The nanobody covers a surface of helices and adjoining loops on PTS sugar transporter subunit IIA from Lachnospiraceae, where exposed hydrophobic side chains lie between charged ones. All structures and outcomes described here are computed, and none has been measured in an experiment.

Target sequence: MLKDILAGRIQIADKAENWKKAIAMVIEPMQKDGVVEGRYLQAIYENVAVNGDYFIIMPEFAMPHTRPEYGALKNGLSLLKLREPVTFSSGQKVSYLIGIAATDSDAHVDTLAELVDVLMDEEVLEKLKNADSVEELQEVFA

Starting nanobody (VHH) sequence: QVQLVESGGGLVQAGGSLRLSCAASGSDLSDYVVGWYRQAPGKQRELVAAIFPDGRTRYADSVKGRFTLSRDNAKNTVYLQMNSLKPEDTAVYYCNVMSPDDYWGQGTQVTVSS

Structure prediction before any mutation:
């Protein structure tokens, strides 16, 4: 399920210049693949400006997303692992970004539920933390 | 549009129990994953328990067996029963509705004295 929604949009980078760049990096593959419109990224930034880091729901994980009507064309995920964590405006340090796009609220809730279910598994978390290549990251969600 | 109010925090001795409540208005909690998070001083916020729309629950290993989530749909409220509390459970506890907008409550302090 998650592997299919990811569709190979998996990246590893040494660092990001800042948290805005990190969000842009994880959303870009979905924009390239036609999963989201260009305005989706800007809508995420606007939501952060109003609501802060609303999508940092686990230690070291950020899940940038916004409402489907702000430019989600398909259901999709994108993963970015940073070797050096980036600090968000709240002071939270993030090493993993998972961009989420869904065409409606029900699809969004279902995708987020599956993601949370998987990421609360300590064995899965350990594999994710130990992965050093895109191929290893892909296997975590296989 | 969605408002969440946490309550039930307080000071308790180690080994004791507390029950936290997260009451919602503006949306039906049974439609979402609802998470309880905690943040201790100097630490990052962590997800300790989640209840899913179908009623399934998941727990972080650090609280498994001690914490129990439940939901009362008639009151639109999610409860976190915390038993066998330890000083390391001391934190501000937040509830969160996992939706496109991700609604958070203001938090309730739990302090466990040794």
């Amino acid at each position: 399920m998650l592997k299919d929604i990811l569709a190979g949009r998996i990246q590893i980078a040494d660092k990001a210049e800042n948290w805005k760049k990190a969000i842009a990096m994880v959303i870009e593959p979905m924009q390239k693949d036609g999963v989201v419109e260009g305005r989706y990224l800007q809508a995420i930034y606007e939501n952060v400006a109003v609501n802060g880091d609303y999508f940092i729901i686990m230690p070291e994980f950020a899940m940038p997303h916004t409402r489907p009507e702000y430019g989600a064309l398909k259901n999709g995920l994108s993963l970015l692992k940073l070797r050096e964590p980036v600090t968000f405006s709240s002071g939270q340090k993030v090493s993993y970004l998972i961009g989420i796009a869904a065409t409606d609220s029900d699809a969004h809730v279902d995708t987020l539920a599956e993601l949370v279910d998987v990421l609360m598994d300590e064995e899965v978390l350990e594999k994710l933390k130990n992965a050093d290549s895109v191929e290893e990251l892909q296997e975590v969600f296989a | 549009q969605v408002q969440l109010v946490e309550s039930g925090g307080g000071l308790v001795q180690a080994g004791g129990s507390l029950r936290l409540s997260c009451a919602a208005s503006g949306s039906d909690l049974s439609d979402y994953v609802v998470g309880w998070y905690r943040q201790a001083p100097g630490k990052q916020r962590e997800l300790v328990a989640a209840i899913f729309p179908d009623g399934r629950t998941r727990y972080a290993d650090s609280v498994k067996g001690r914490f129990t989530l439940s939901r009362d749909n008639a009151k639109n409220t999610v409860y976190l029963q915390m038993n066998s509390l330890k000083p390391e459970d001391t934190a501000v506890y937040y509830c969160n509705v996992m939706s496109p907008d991700d609604y958070w409550g203001q938090g309730t302090q739990v302090t466990v004295s040794s």

Residues are numbered sequentially along each chain, not by an antibody scheme. In the starting complex, the binder's CDR1 and CDR2 lie along the target helix bearing V109, A113 and D117, CDR3 reaches target H65, R67 and H108, and framework residues meet the loop around target I57. Each variant is built on and compared with the working design, the best so far, which is initially the starting sequence.

## Variant 1: F52G/M98L/P100I

Binder F52 in CDR2 rests against target A113 and D117. In CDR3, M98 contacts L112 and V116, while P100 lies against R67, S105 and H108 and forms a backbone hydrogen bond with H65. The triple replacement ranks about level with the starting design and is not kept.

G52 and I100 make no lasting contact, and L98 retains only L112. Framework hydrogen bonds to the target backbone are lost, while binder Q44 and P53 gain contacts. The contacts do not explain why so many losses are tolerated.

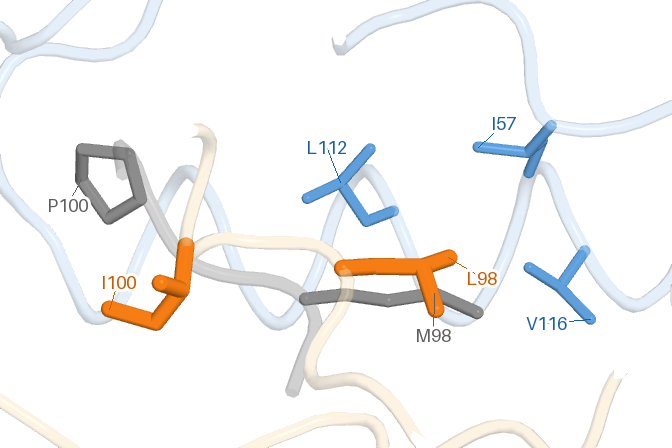
P100I and M98L near target I57, L112 and V116, with the previous binder overlaid on the new pose, old side chains in gray, new ones in orange and target residues in blue. Each close-up shows one of several predicted models, with close polar atoms joined by dashes; the text goes by what most predictions agree on, which may be fewer bonds.

## Variant 2: S99A

Binder S99 in CDR3 hydrogen-bonds to target H65 through its backbone. Predicted affinity is essentially unchanged with alanine, and the starting design stays. A99 only grazes H65 and H108, which suggests that neither the serine hydroxyl nor that backbone bond contributes much here.

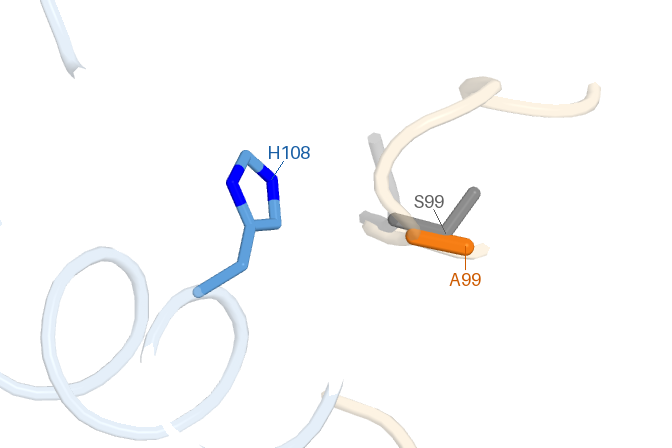
S99A beside target H108.

## Variant 3: R56E

Binder R56 in CDR2 forms a salt bridge with target D117. Reversing its charge is predicted to weaken binding, and the replacement is dropped. E56 finds no stable partner, and nearby R58 loses its hydrogen bond to the D117 backbone. The likely cause is the exchange of an attractive pair for neighbouring carboxylates, which repel each other.

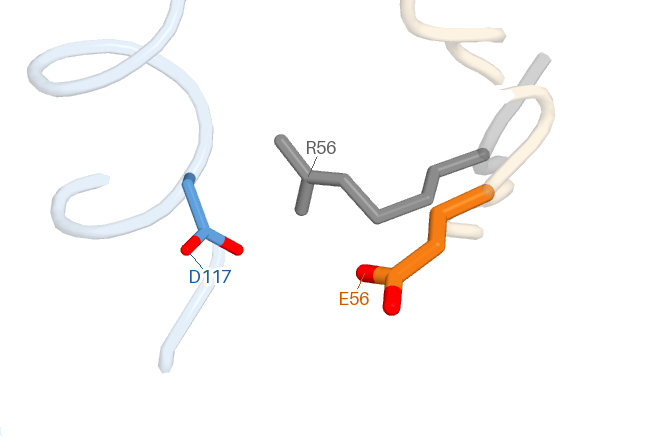
R56E and target D117.

## Variant 4: P100W

Binder P100 sits against target R67, S105 and H108, with its backbone bonded to H65. The tryptophan variant ranks higher and becomes the working design.

W100 preserves these contacts, extends to T66, P68, A102 and D104, and hydrogen-bonds to S105. Binder S99 also gains a backbone hydrogen bond to H108. The broad indole ring probably fills space between the target's loops and helix that proline leaves open, and its NH group suits partly polar surroundings.

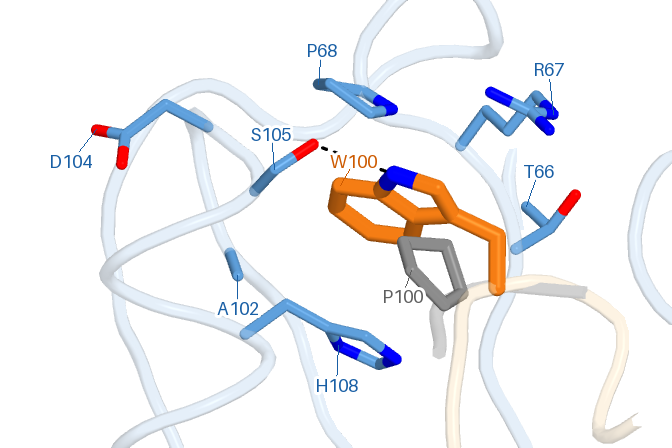
P100W among target T66, R67, P68, A102, D104, S105 and H108.

## Variant 5: R58W

Binder R58 in CDR2 forms a salt bridge with target D117, hydrogen-bonds to its backbone and lies against M120. With tryptophan here, predicted affinity falls sharply, so R58 is retained.

W58 touches P59 and M120 but makes neither polar interaction. The binder settles in a different position, separating its V33 from target A113 and its L47 from M120. Arginine appears to anchor this side of the interface in a way that a bulky, uncharged ring cannot.

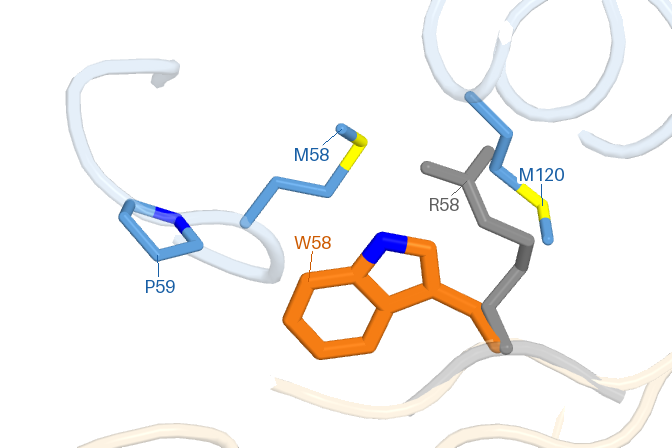
R58W near target M58, P59 and M120, with the previous binder overlaid on the new pose.

## Variant 6: S99E

In the working design, the backbone of binder S99 hydrogen-bonds to target H65 and H108. Glutamate makes the nanobody more likely to bind, by the model, and is carried forward alongside W100.

E99 keeps the same backbone bonds, while W100 loses its hydrogen bond to S105, so the contacts do not account for the gain. A longer-range attraction to target R67 is possible and would fit the neutral result with alanine, but no salt bridge appears.

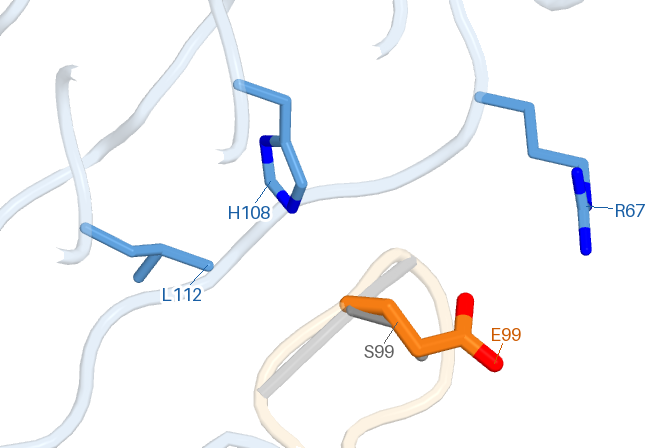
S99E with target R67, H108 and L112.

## Variant 7: P53K

Binder P53 in CDR2 only brushes target V109. The lysine variant ranks lower and is set aside. K53 nevertheless lies against V109 and forms a salt bridge with D110, so the result is not evident from the contacts. Proline may help hold the shape of CDR2, and an exposed salt bridge often returns little once the cost of displacing water is paid.

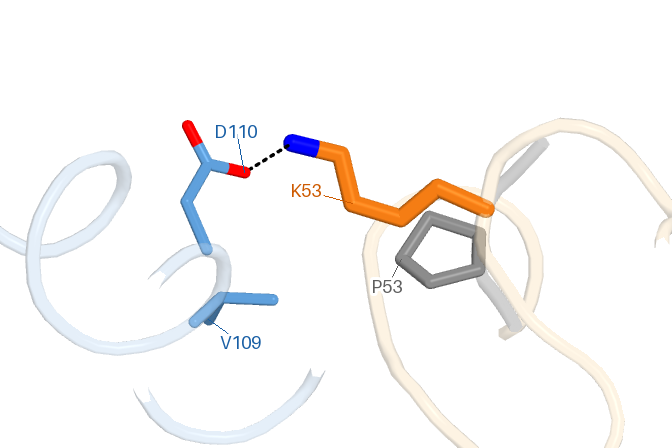
P53K beside target V109 and D110.

## Variant 8: D28T/D31L/D101E

In CDR1, binder D28 has no persistent target contact and D31 grazes V109. In CDR3, D101 hydrogen-bonds to target N47 and forms a salt bridge with R67. Together the replacements are predicted to strengthen binding, and all three enter the working design.

T28 and L31 remain as peripheral as their predecessors. E101 keeps both polar interactions and also lies against N47, N51 and Y54, although a few contacts elsewhere lapse, including the E99 backbone bond to H65. The longer reach of glutamate is a plausible source of the gain, but removing negative charge from CDR1 could also contribute, and the effects are not separated.

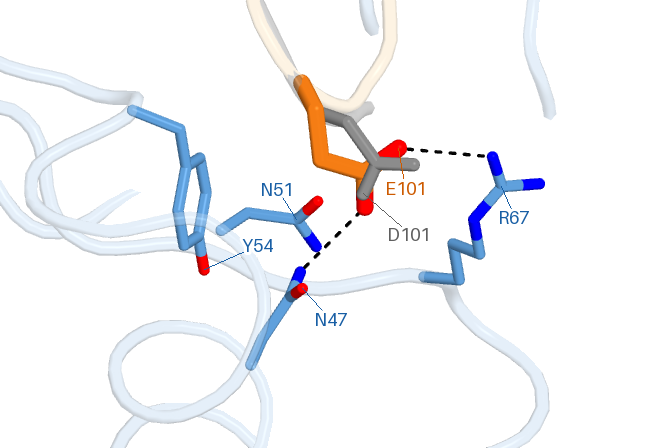
D101E with target N47, N51, Y54 and R67.

## Variant 9: E101Y

Binder E101 pairs with target R67, hydrogen-bonds to N47 and contacts N51 and Y54. Predicted affinity falls with tyrosine, and glutamate stays. Y101 hydrogen-bonds to N47 and T66 and lies against Y54 and R67, but the salt bridge and the N51 contact are gone. Charge pairing with R67 seems to be worth more here than an aromatic ring and an added neutral hydrogen bond.

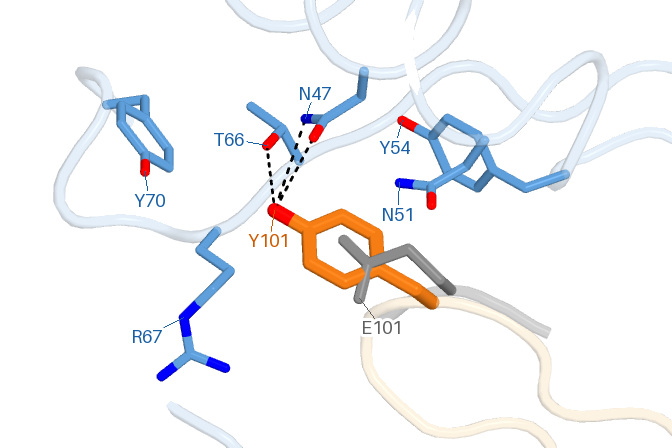
E101Y among target N47, N51, Y54, T66, R67 and Y70.

## Variant 10: F52W/R58N/D102Y

Binder F52 covers target A113, V116 and D117, R58 engages D117 and M120, and D102 in CDR3 rests on Y54. This combination is much less likely to bind, by the model, and is discarded.

The binder moves on the target, with W52 now meeting I57, M58 and V116, and N58 bonding to the I57 backbone. Y102 has only glancing contact with N47 and N51. The displacement echoes R58W and is consistent with loss of the anchor at D117, though the larger rings at 52 and 102 may share responsibility.

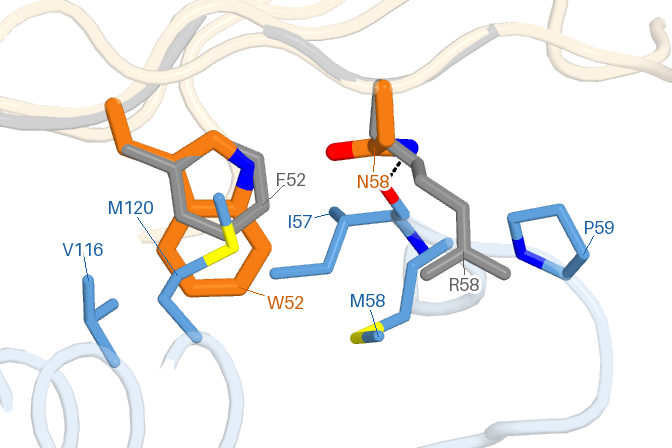
F52W and R58N near target I57, M58, P59, V116 and M120, with the previous binder overlaid on the new pose.

## Variant 11: R58K/W100I/D102S

Binder R58 holds target D117 and M120, W100 spans the site from T66–P68 to D104, S105 and H108, and D102 touches Y54. The variant ranks far lower, leaving the working design unchanged.

K58 reproduces the contacts of arginine. I100, however, no longer reaches D104 or S105, and S102 scarcely meets Y54. The hydrogen bonds from binder Y37 to I57 and from E99 to H108 also disappear. The smaller side chain at 100 is a likely contributor, but this variant cannot show whether lysine or serine is harmless.

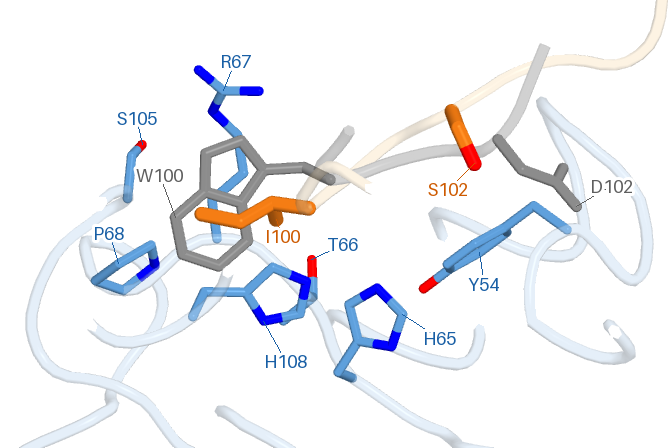
W100I and D102S with target Y54, H65, T66, R67, P68, S105 and H108.

## Variant 12: V33W

Binder V33 in CDR1 sits against target A113. Tryptophan is predicted to weaken binding greatly and is not adopted. W33 touches both A113 and V116, but binder F52 loses V116 and E101 loses N51. The large ring probably crowds a spot that valine already fills against the helix, taking over a neighbour's contact instead of covering new surface.

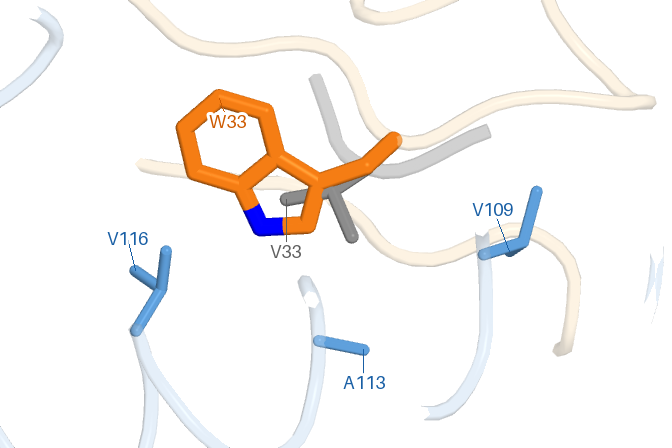
V33W against target V109, A113 and V116.

## Variant 13: L31W/R56A/E101L

Binder L31 lies at the edge of target V109, R56 pairs with D117, and E101 pairs with R67 while contacting N47, N51 and Y54. Predicted affinity falls, and none of the replacements is kept.

W31 and A56 make no sustained contact, and L101 lies instead against the hydrophobic I57 and L112. Binder D102 takes up a salt bridge with R67, while R58 again loses its bond to the D117 backbone. The decline agrees with the earlier single replacements that removed the native charge pairing of the working design at 56 or 101, although each position's share is unknown.

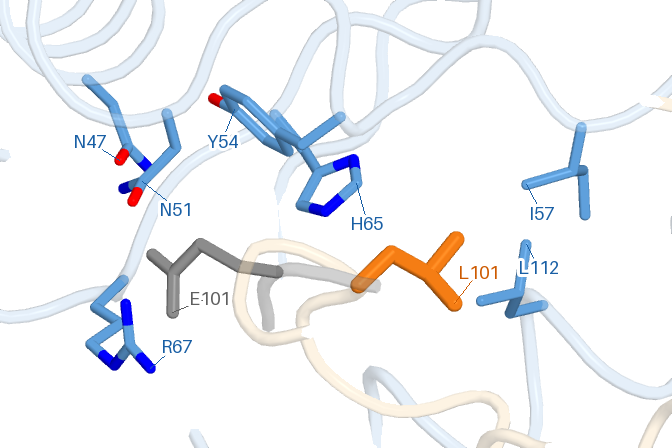
E101L with target N47, N51, Y54, I57, H65, R67 and L112.

## Variant 14: W100P

Binder W100 contacts target T66, R67, P68, D104, S105 and H108, and bonds to H65 through its backbone. Restoring the original proline ranks far lower, so tryptophan remains.

P100 touches only R67 and H108, and neighbouring E101 loses its hydrogen bond to N47 and its contact with N51. This single replacement isolates the value of tryptophan, which apparently both fills its own site and helps position the rest of CDR3.

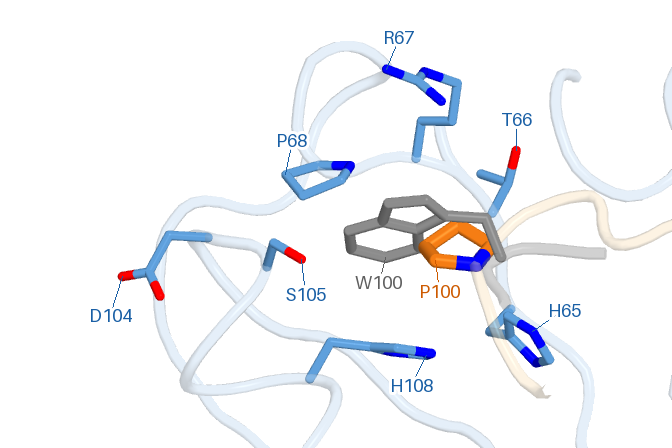
W100P with target H65, T66, R67, P68, D104, S105 and H108.

## Variant 15: D102L

Binder D102 rests against target Y54. Leucine leaves predicted affinity about the same, and the working design keeps aspartate. L102 contacts both Y54 and I57, while binder M98 loses I57 and E101 loses some contact with N47. These changes may cancel, and the charge at 102 appears dispensable.

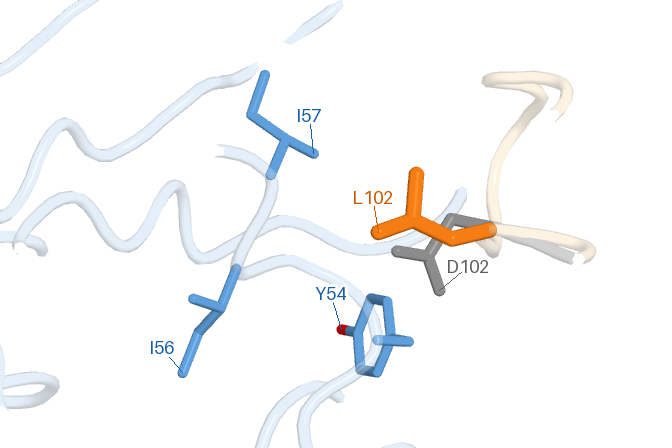
D102L beside target Y54, I56 and I57.

## Variant 16: L31D/W100P/E101D

These replacements restore starting residues where binder L31 skims target V109, W100 fills the site between P68 and H108, and E101 reaches N47, N51, Y54 and R67. The variant is far less likely to bind, by the model, and is not retained.

D31 remains marginal. P100 keeps the backbone bond to H65 but otherwise meets only R67 and H108, D101 contacts only R67, and E99 loses its bond to H108. Since W100P alone causes a large predicted loss, it could explain this one, leaving the roles of the other reversions unresolved.

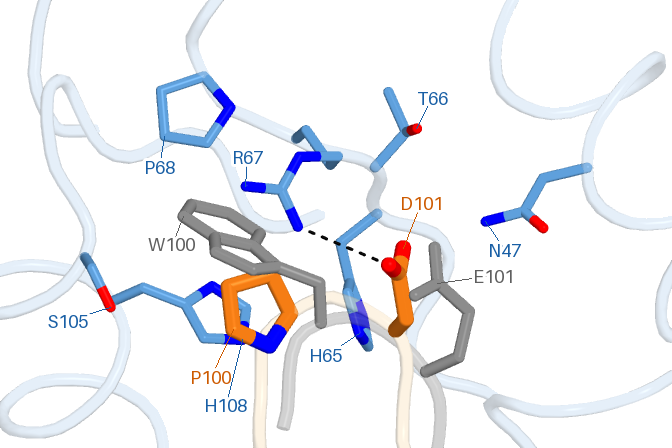
W100P and E101D with target N47, H65, T66, R67, P68, S105 and H108.

## The final design and the target's preferences

The best design overall is variant 8, which carries D28T/D31L/S99E/P100W/D101E. It ranks far higher than the starting nanobody, and its interface is predicted with confidence.

Final sequence: QVQLVESGGGLVQAGGSLRLSCAASGSTLSLYVVGWYRQAPGKQRELVAAIFPDGRTRYADSVKGRFTLSRDNAKNTVYLQMNSLKPEDTAVYYCNVMEWEDYWGQGTQVTVSS

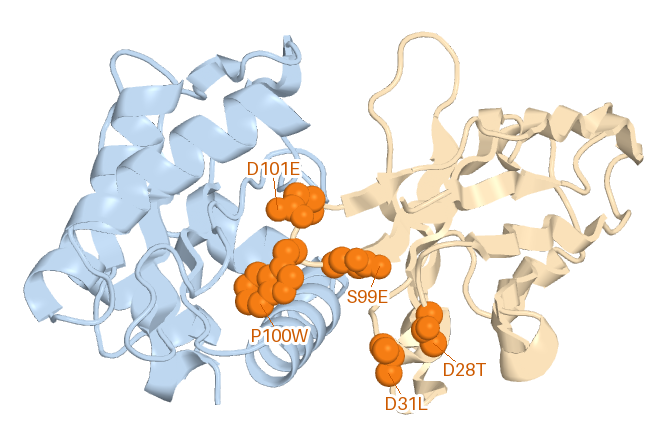
The whole final complex, with the target in pale blue, the binder in pale orange and side chains that differ from the start as orange spheres.

In CDR3, the predictions favor a large aromatic side chain at binder position 100, with tryptophan spanning target T66–P68, D104, S105 and H108. They favor an acidic residue at 101 to pair with target R67, with glutamate also reaching N47, N51 and Y54. Glutamate is preferred at 99 for reasons the contacts leave open, while 102 accepts either aspartate or leucine.

Along the target helix, the predictions favor arginines at binder positions 56 and 58 facing D117, a compact valine at 33 against A113, and proline over lysine at 53. Binder Y32, Y37, L47, F52 and M98 supply the surrounding hydrophobic contacts, though none is tested alone, and no separate benefit is established for T28 or L31.

The changes to avoid, by the model, are shrinking residue 100, removing the charges that face target R67 and D117, and placing tryptophan at 33 or 58. Added bulk is favored where there seems to be open space to fill, and not where it displaces a charge pair or a neighbour's contact.